# Nanobody design against FliS

The target is the bacterial flagellar secretion chaperone FliS.

Target sequence: MFEPQEGYDAYQFAATQAKAASADPHQLVLMLMDGLLDEIARAEGHILARQYERKGQSINKCLQILGGLDSALDMDKGGELASNLHRLYDYCGQRLFEISVANDVAGFAEVRRILLELKEGWEAMARHPR

Starting nanobody, numbered sequentially: QVQLVESGGGLVQAGGSLRLSCAASGFTVLLAAMTWYRQAPGKEREWVAAIRLKSGKTHYADSVKGRFTISRDNAKNTVYLQMNSLKPEDTAVYYCNVDVYSYWRNILDYWGQGTQVTVSA

A model of the two together, with the target as the first chain:
């Protein structure tokens, strides 16, 4: 039926994806990036509060969002940009997992910086769609 | 069926040693990391040590560095926590947590039921 799912409610994720599907492609990406940044902040707060089960849930949601961003890439038609984004999403996922394993709160700064730069680039693309 | 079984807990005098085991079964072929936490009665859960299963990279809480060693046996999907120079403040239930890579690009975490470690003065 379904494979092992994370602690994030599958109905909640599906509802978010359905709502986002009504937006243009650039708005979808921005919505997911905002959600990702929010979950990173929650994971940080949970580590600081020693709520390690909740931290695991928040990190898992981050990885789901990154998976959604990555699966939306058109690797057949997106060329070098799609490949670069895939590598960046993969890097962020790996870093978030490493941060989570070691409870390394300081590590979030790098991931947050990368995502903010990507968000800025996507905001610029929304003004000049290609 | 996914299962984590901790073992090796018990009663030991201060200065003694124990070796905990966490055996994972029923998981997919790729386990990503295994982590030990502990919780003493009336206290918040505390992170102890972690190991990345592919690379073998280890991480330790400051309170246990130099006394505890985490290691792995990937063939048995088992992680060990060697605890030396035990102190009464190490008394706690020790929990194993495992992170696995799922089919849907998620990392899921699973928790064991815990094993009691008691260090007498």
């Amino acid at each position: 039926m379904f494979e092992p799912q994370e602690g994030y409610d599958a109905y909640q994720f599906a509802a978010t994806q359905a709502k986002a599907a009504s937006a243009d492609p650039h708005q979808l990406v921005l919505m997911l990036m905002d959600g990702l940044l929010d979950e990173i902040a929650r994971a940080e707060g949970h580590i600081l509060a020693r709520q390690y089960e909740r931290k695991g849930q928040s990190i898992n949601k981050c990885l789901q969002i990154l998976g959604g961003l990555d699966s939306a890439l058109d690797m057949d038609k997106g060329g070098e940009l799609a490949s670069n984004l895939h590598r960046l999403y993969d890097y962020c996922g790996q870093r978030l997992f490493e941060i989570s394993v070691a409870n390394d709160v300081a590590g979030f700064a790098e991931v947050r910086r990368i995502l903010l730069e990507l968000k800025e680039g996507w905001e610029a693309m929304a003004r000049h769609p290609r | 069926q996914v299962q984590l079984v901790e073992s090796g807990g018990g009663l030991v005098q201060a200065g003694g040693s124990l070796r905990l085991s966490c055996a994972a079964s029923g998981f997919t072929v790729l386990l990503a990391a295994m982590t030990w936490y502990r919780q003493a009665p009336g206290k918040e859960r505390e992170w102890v040590a972690a190991i990345r299963l592919k690379s073998g990279k280890t991480h330790y809480a400051d309170s246990v560095k130099g006394r505890f060693t985490i290691s792995r046996d990937n063939a048995k999907n088992t992680v060990y926590l060697q605890m030396n120079s035990l102190k009464p403040e190490d008394t706690a239930v020790y929990y194993c947590n495992v992170d696995v890579y799922s089919y849907w690009r998620n990392i899921l975490d699973y928790w064991g039921q815990g094993t009691q470690v008691t260090v007498s003065a």

All structures and binding outcomes here are computational predictions, and none has been measured.

## CDR2 and position 105 of CDR3

Round 1 makes Arg52→Gly/Arg105→Phe in the starting nanobody, the initial reference. Arg52 lies against FliS Phe97 and Val101 and forms a salt bridge with Glu98, while Arg105 pairs with FliS Asp70. The change is predicted to diminish binding. No reliable pose emerges, so the cause is unclear, though neither new residue can form a salt bridge.

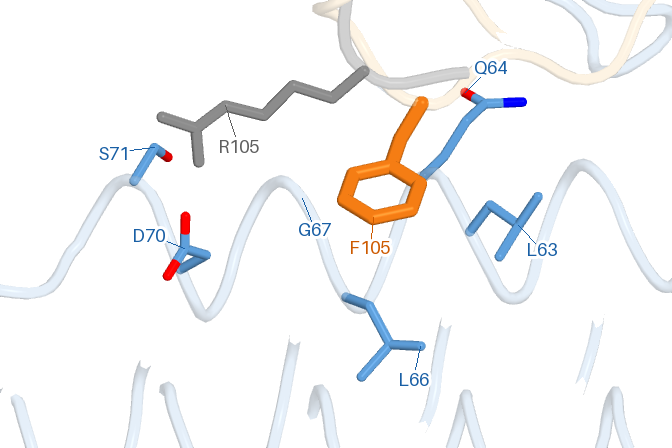
Arg105→Phe overlaid on the reference pose near FliS Asp70, with the old side chain gray, the new one orange and target residues blue. Dashes in these pictures mark polar contacts in a single prediction; only those that persist from model to model count as bonds in the text.

Round 2 tries Ala33→Tyr/Arg52→Phe/Asp99→Gly/Ile107→Met. The original residues all touch FliS Phe97, with Ala33 also reaching target Val101 and Ile107 target Leu63. This variant comes out behind in the prediction. Its placement is uncertain, and no single mutation can be blamed.

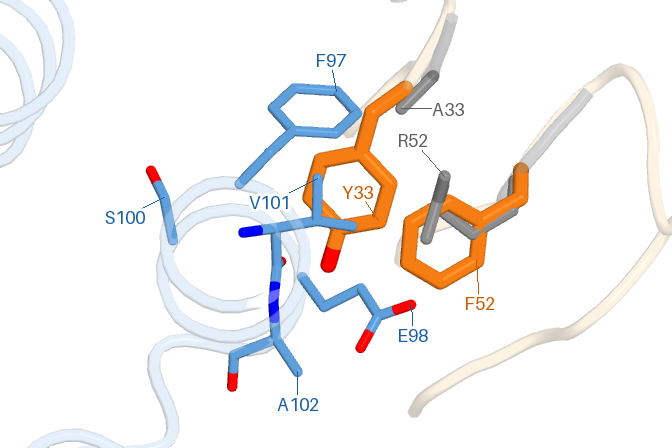
Arg52→Phe/Ala33→Tyr overlaid on the reference pose near FliS Phe97 and Val101.

Round 3 replaces the arginines paired with FliS Glu98 and Asp70 through Arg52→Phe/Arg105→Trp. It is predicted to boost binding greatly and becomes the reference. Phe52 rests on target Phe97, Glu98 and Val101, while Trp105 spreads over target Leu63, Leu66, Gly67, Asp70, Tyr89 and Asp90. Binder Leu31 and Tyr101 also gain contacts. The surface buried by the new rings probably outweighs the lost salt bridges.

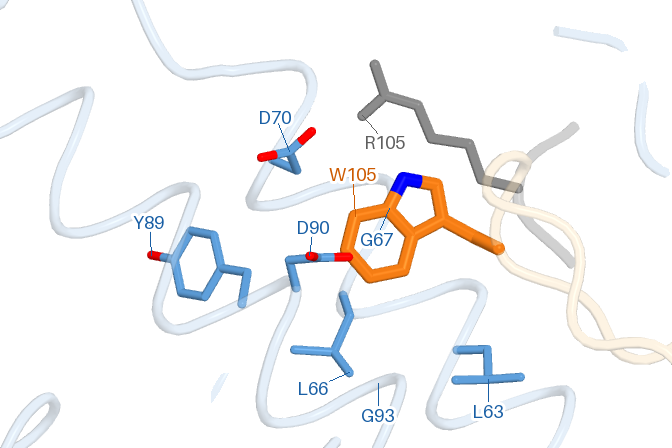
Arg105→Trp beside FliS Leu66, Gly67, Asp70 and Tyr89.

## CDR1 and CDR3 around FliS Gln94 and Asn60

Round 4 introduces Leu31→Asn/Tyr101→Arg. Both old residues touch FliS Gln94 and Phe97, and the tyrosine also meets Leu63 and Gly93. The pair comes out ahead in the prediction and is carried forward. Both new residues hydrogen-bond to target Gln94 while still touching Phe97, and Arg101 adds a salt bridge to target Asp90. Polar partners seem to suit this patch.

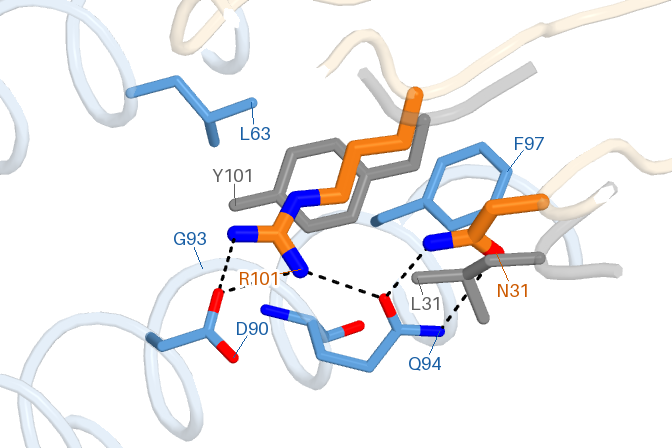
Tyr101→Arg/Leu31→Asn with FliS Asp90, Gln94 and Phe97.

In round 5, Tyr103→Thr/Asn106→Arg replaces a tyrosine with no lasting contact and an asparagine that grazes FliS Asn60 and Leu63. Predicted binding is about level, and the reference stays. Arg106 forms a salt bridge with target Glu6, perhaps too exposed to add much.

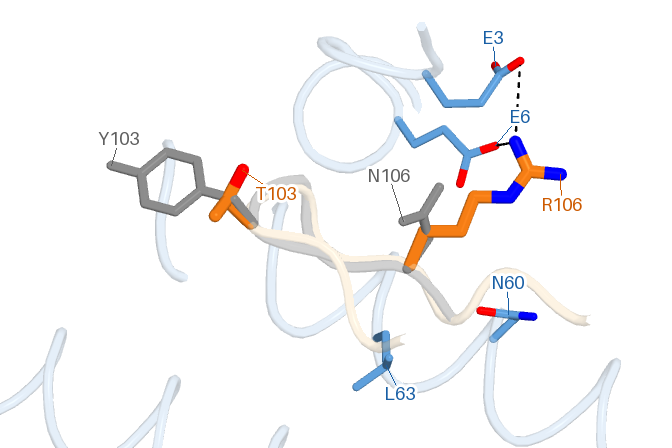
Asn106→Arg/Tyr103→Thr with FliS Glu6 and Asn60.

Round 6 combines Asn31→Tyr/Phe52→Trp/Asp99→Glu/Asn106→Pro. In the reference, Asn31 bonds to FliS Gln94, Phe52 and Asp99 touch FliS Phe97, and Asn106 brushes FliS Asn60. The set is predicted to diminish binding. Tyr31 lacks the hydrogen bond, and binder Trp104 takes over target Leu66 and Gly67 from Trp105. Either the missing bond or a rearranged loop could be responsible.

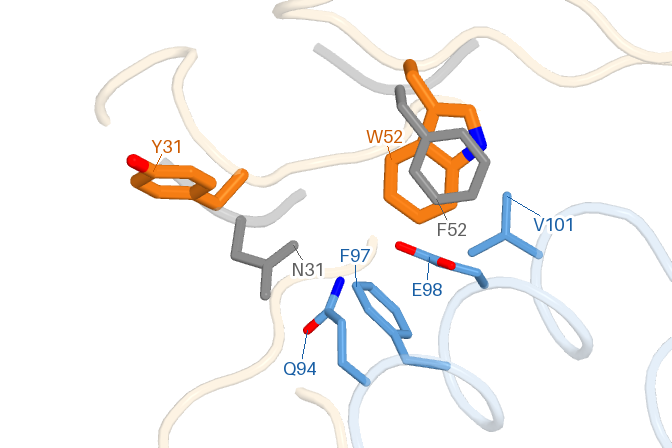
Phe52→Trp/Asn31→Tyr near FliS Gln94, Phe97 and Glu98.

Round 7, Asn31→Lys/Arg101→Thr, changes the residues bonded to FliS Gln94 and Asp90. The prediction puts it far behind. Both replacements only skim the target, and although binder Tyr37 gains a hydrogen bond to FliS Asn103, the lost polar network apparently matters more.

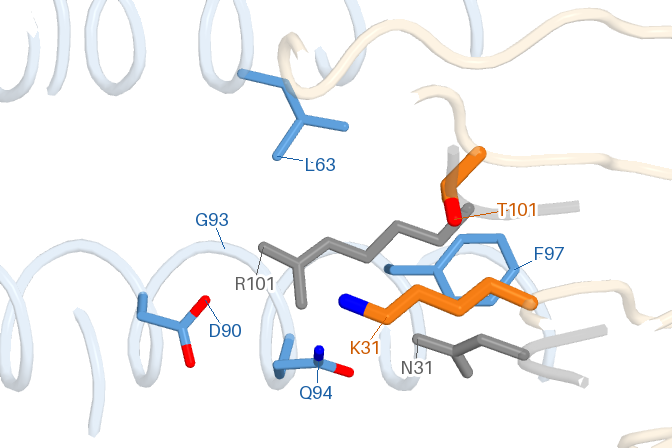
Arg101→Thr/Asn31→Lys with FliS Asp90, Gln94 and Phe97.

Round 8 tests Asn31→Leu/His59→Leu/Trp105→Asn/Ile107→Gln. The outgoing residues meet, respectively, FliS Gln94, Ala102, the Leu66 patch, and Leu63 with Phe97. Predicted binding diminishes sharply. There is no dependable pose to inspect, but making two hydrophobic CDR3 residues polar plausibly contributes.

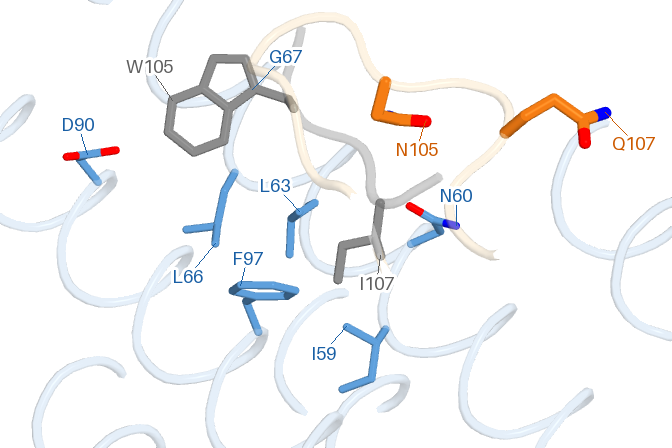
Trp105→Asn/Ile107→Gln overlaid on the reference pose near FliS Leu63, Leu66 and Phe97.

## The rim of the interface

Round 9 makes Tyr103→Thr/Asp109→Glu, where neither residue holds a contact with FliS. The prediction hardly moves, and the reference stands. The replacements also stay clear of the target, which likely explains the tie.

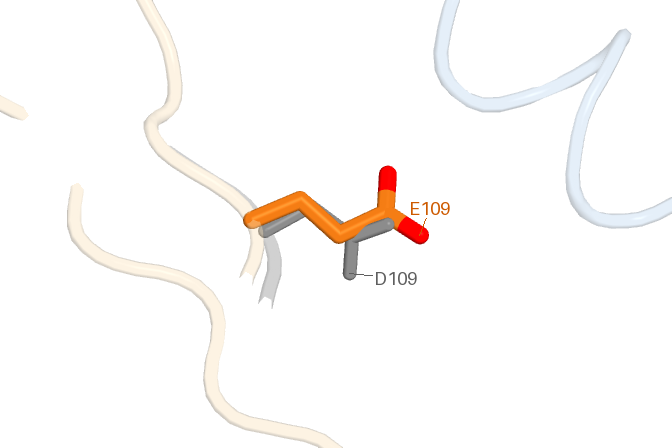
Asp109→Glu, with no FliS residue close enough to draw.

Round 10, Lys54→Glu/Tyr103→Thr, also alters residues without a stable target partner. It comes out about even in the prediction and is not kept. Neither new residue engages FliS, so even a charge reversal seems tolerated here.

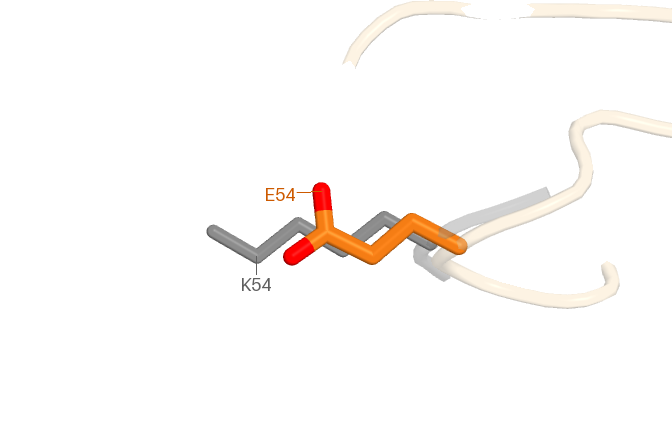
Lys54→Glu, with no FliS residue within drawing range.

Round 11 applies Asn31→Phe/Asn106→Glu to the asparagine bonded to FliS Gln94 and the one skimming Asn60 and Leu63. The variant falls behind in the prediction. Phe31 only grazes target Phe97, and Glu106 sits near target Glu6, suggesting charge repulsion on top of a lost hydrogen bond.

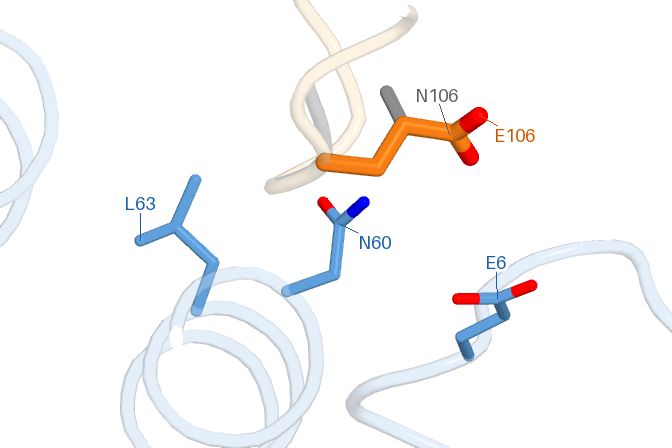
Asn106→Glu near FliS Glu6, Asn60 and Leu63.

## Along the FliS helix from Asp90 to Ala102

Round 12 brings Ala50→Val/Arg101→Ile. Ala50 lightly touches FliS Val101, while the arginine bonds to FliS Asp90 and Gln94. The mutations are predicted to diminish binding greatly. No trustworthy pose results, but isoleucine cannot make arginine's side-chain bonds, a likely cost shared with round 7.

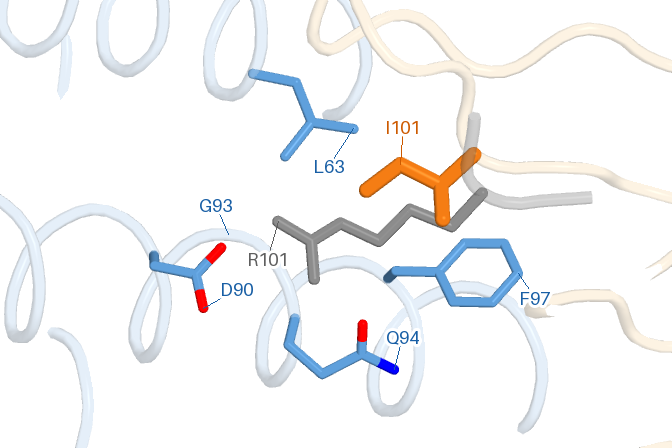
Arg101→Ile with FliS Asp90, Gly93 and Gln94.

Round 13 tries Ala50→Pro/Phe52→Trp/Arg101→Lys/Ile107→Val. Ala50 and Phe52 sit by FliS Val101, Arg101 pairs with FliS Asp90, and Ile107 rests on FliS Leu63 and Phe97. The combination comes out behind in the prediction. Val107 keeps the isoleucine's contacts, but Lys101 makes neither the salt bridge nor the bond to target Gln94. Positive charge alone may not replace arginine's branched head, though contacts also shift around CDR2 and the framework.

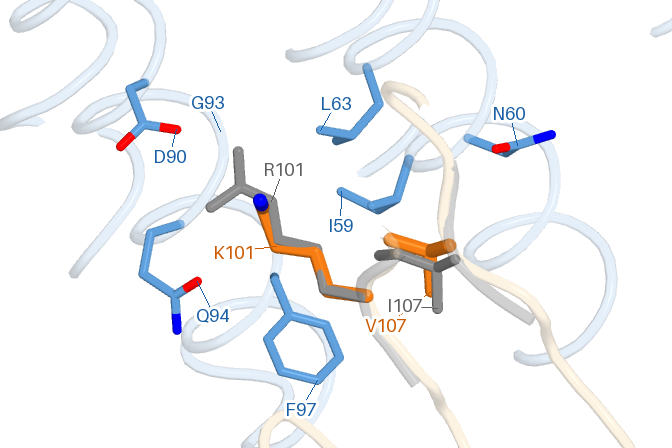
Arg101→Lys/Ile107→Val with FliS Leu63, Asp90 and Phe97.

## CDR3 between FliS Asn60 and Phe97

Round 14 makes Asp99→Ala/Tyr103→Thr/Trp104→Pro/Asp109→Glu. Of the old residues, only Asp99 has a steady contact, with FliS Phe97. The set is predicted to boost binding and becomes the reference. Ala99, Pro104 and Glu109 touch the target only lightly, but framework Tyr37, Glu44 and Arg45 gain contacts with FliS Asn103, Arg50 and Tyr52, respectively. The loop may let the whole nanobody seat better, though no mutation can be singled out.

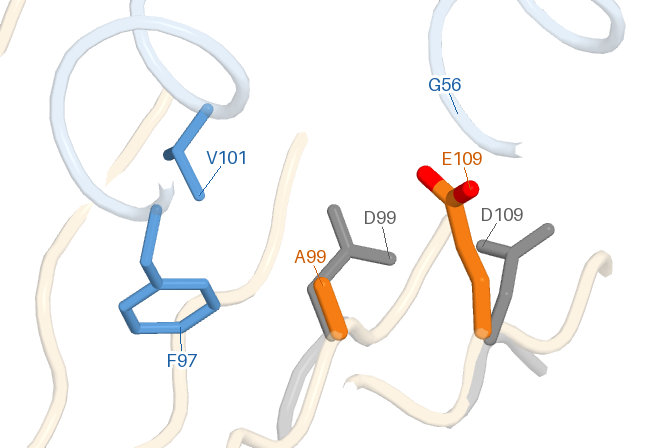
Asp99→Ala/Asp109→Glu near FliS Gly56, Phe97 and Val101.

Round 15 tests Asn106→Gln/Ile107→Tyr. Asn106 now hydrogen-bonds to FliS Asn60, as does the backbone of Ile107, whose side chain meets target Leu63 and Phe97. Predicted binding is essentially unchanged, so the reference holds. Tyr107 reaches target Gly56 and Ile59 and bonds to Ser100, while Gln106 loses its bond. Gain and loss may cancel.

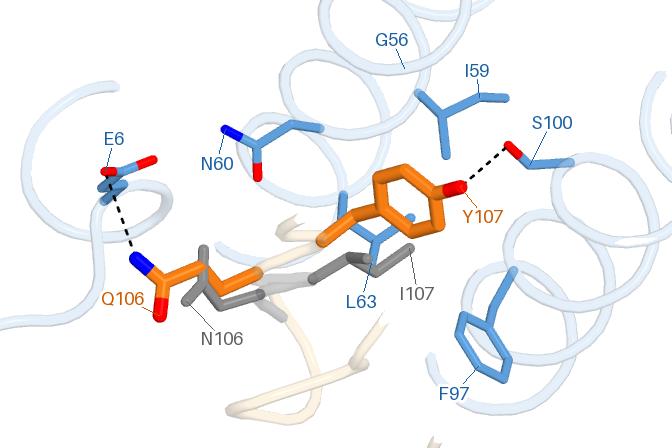
Ile107→Tyr/Asn106→Gln with FliS Ile59, Asn60 and Ser100.

Round 16 combines Phe52→Tyr/His59→Phe/Trp105→Asn/Ile107→Leu, at residues touching FliS Val101, Ala102, the Leu66 patch and Leu63, respectively. The prediction places it behind. Asn105 retains only target Gly67, and Arg101 loses its salt bridge. Since the other replacements stay in contact, removing the large indole ring is the likeliest cause.

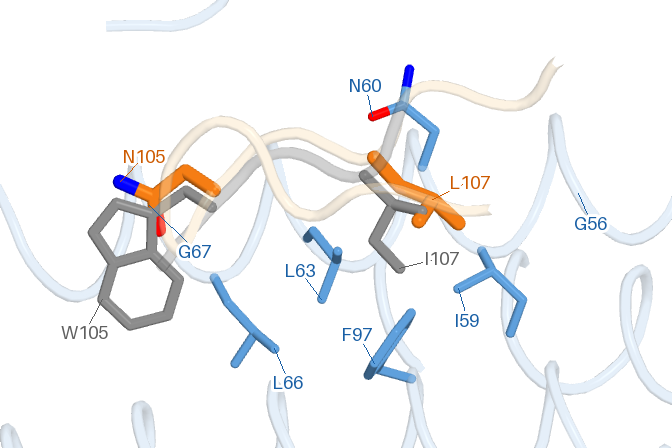
Trp105→Asn/Ile107→Leu with FliS Leu63, Leu66 and Gly67.

In round 17, Ala32→Ser/Ala99→Glu replaces alanines that brush FliS Phe97. The prediction is roughly a tie, leaving the reference in place. Glu99 bonds to target Ser100 and lies against Val101, a gain possibly offset by the cost of stripping water from its charge.

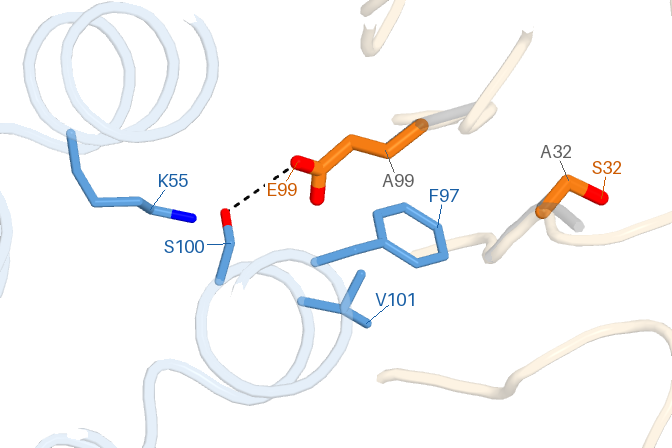
Ala99→Glu/Ala32→Ser near FliS Phe97, Ser100 and Val101.

## The whole interface

The best design is that of round 14, which includes the mutations of rounds 3 and 4. It comes out far ahead of the start in the prediction, with a confidently modelled interface.

Final sequence: QVQLVESGGGLVQAGGSLRLSCAASGFTVLNAAMTWYRQAPGKEREWVAAIFLKSGKTHYADSVKGRFTISRDNAKNTVYLQMNSLKPEDTAVYYCNVAVRSTPWNILEYWGQGTQVTVSA

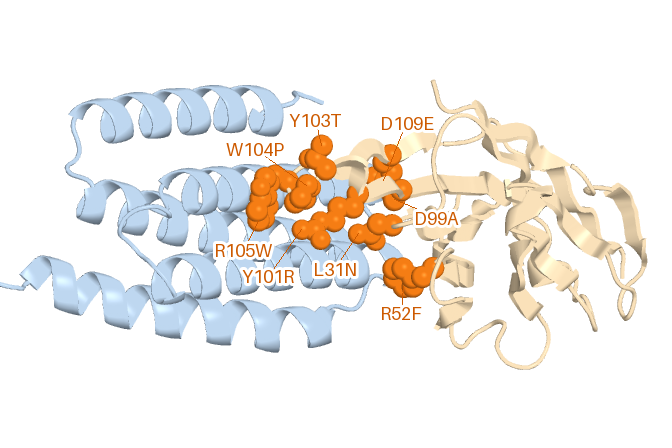
The final complex, with FliS pale blue, the nanobody pale orange and side chains that differ from the start as orange spheres.

The predictions favor a binder with tryptophan at 105, spanning FliS Leu66 and Tyr89, and with arginine at 101 and asparagine at 31, satisfying FliS Asp90 and Gln94. They also favor phenylalanine at 52 against FliS Val101, and a hydrophobic or aromatic residue at 107 against FliS Phe97, its backbone bonded to Asn60. Framework Tyr37, Arg45 and Trp47 complete the interface around FliS Tyr52. These preferences are inferred from mutations made in groups.

Binder positions 54, 103 and 109 appear tolerant, and an extra polar contact does not guarantee a predicted gain. The predictions argue against replacing Arg101, even with lysine, shrinking Trp105 to asparagine, putting bulky residues at 31, or placing an acid at 106 near FliS Glu6.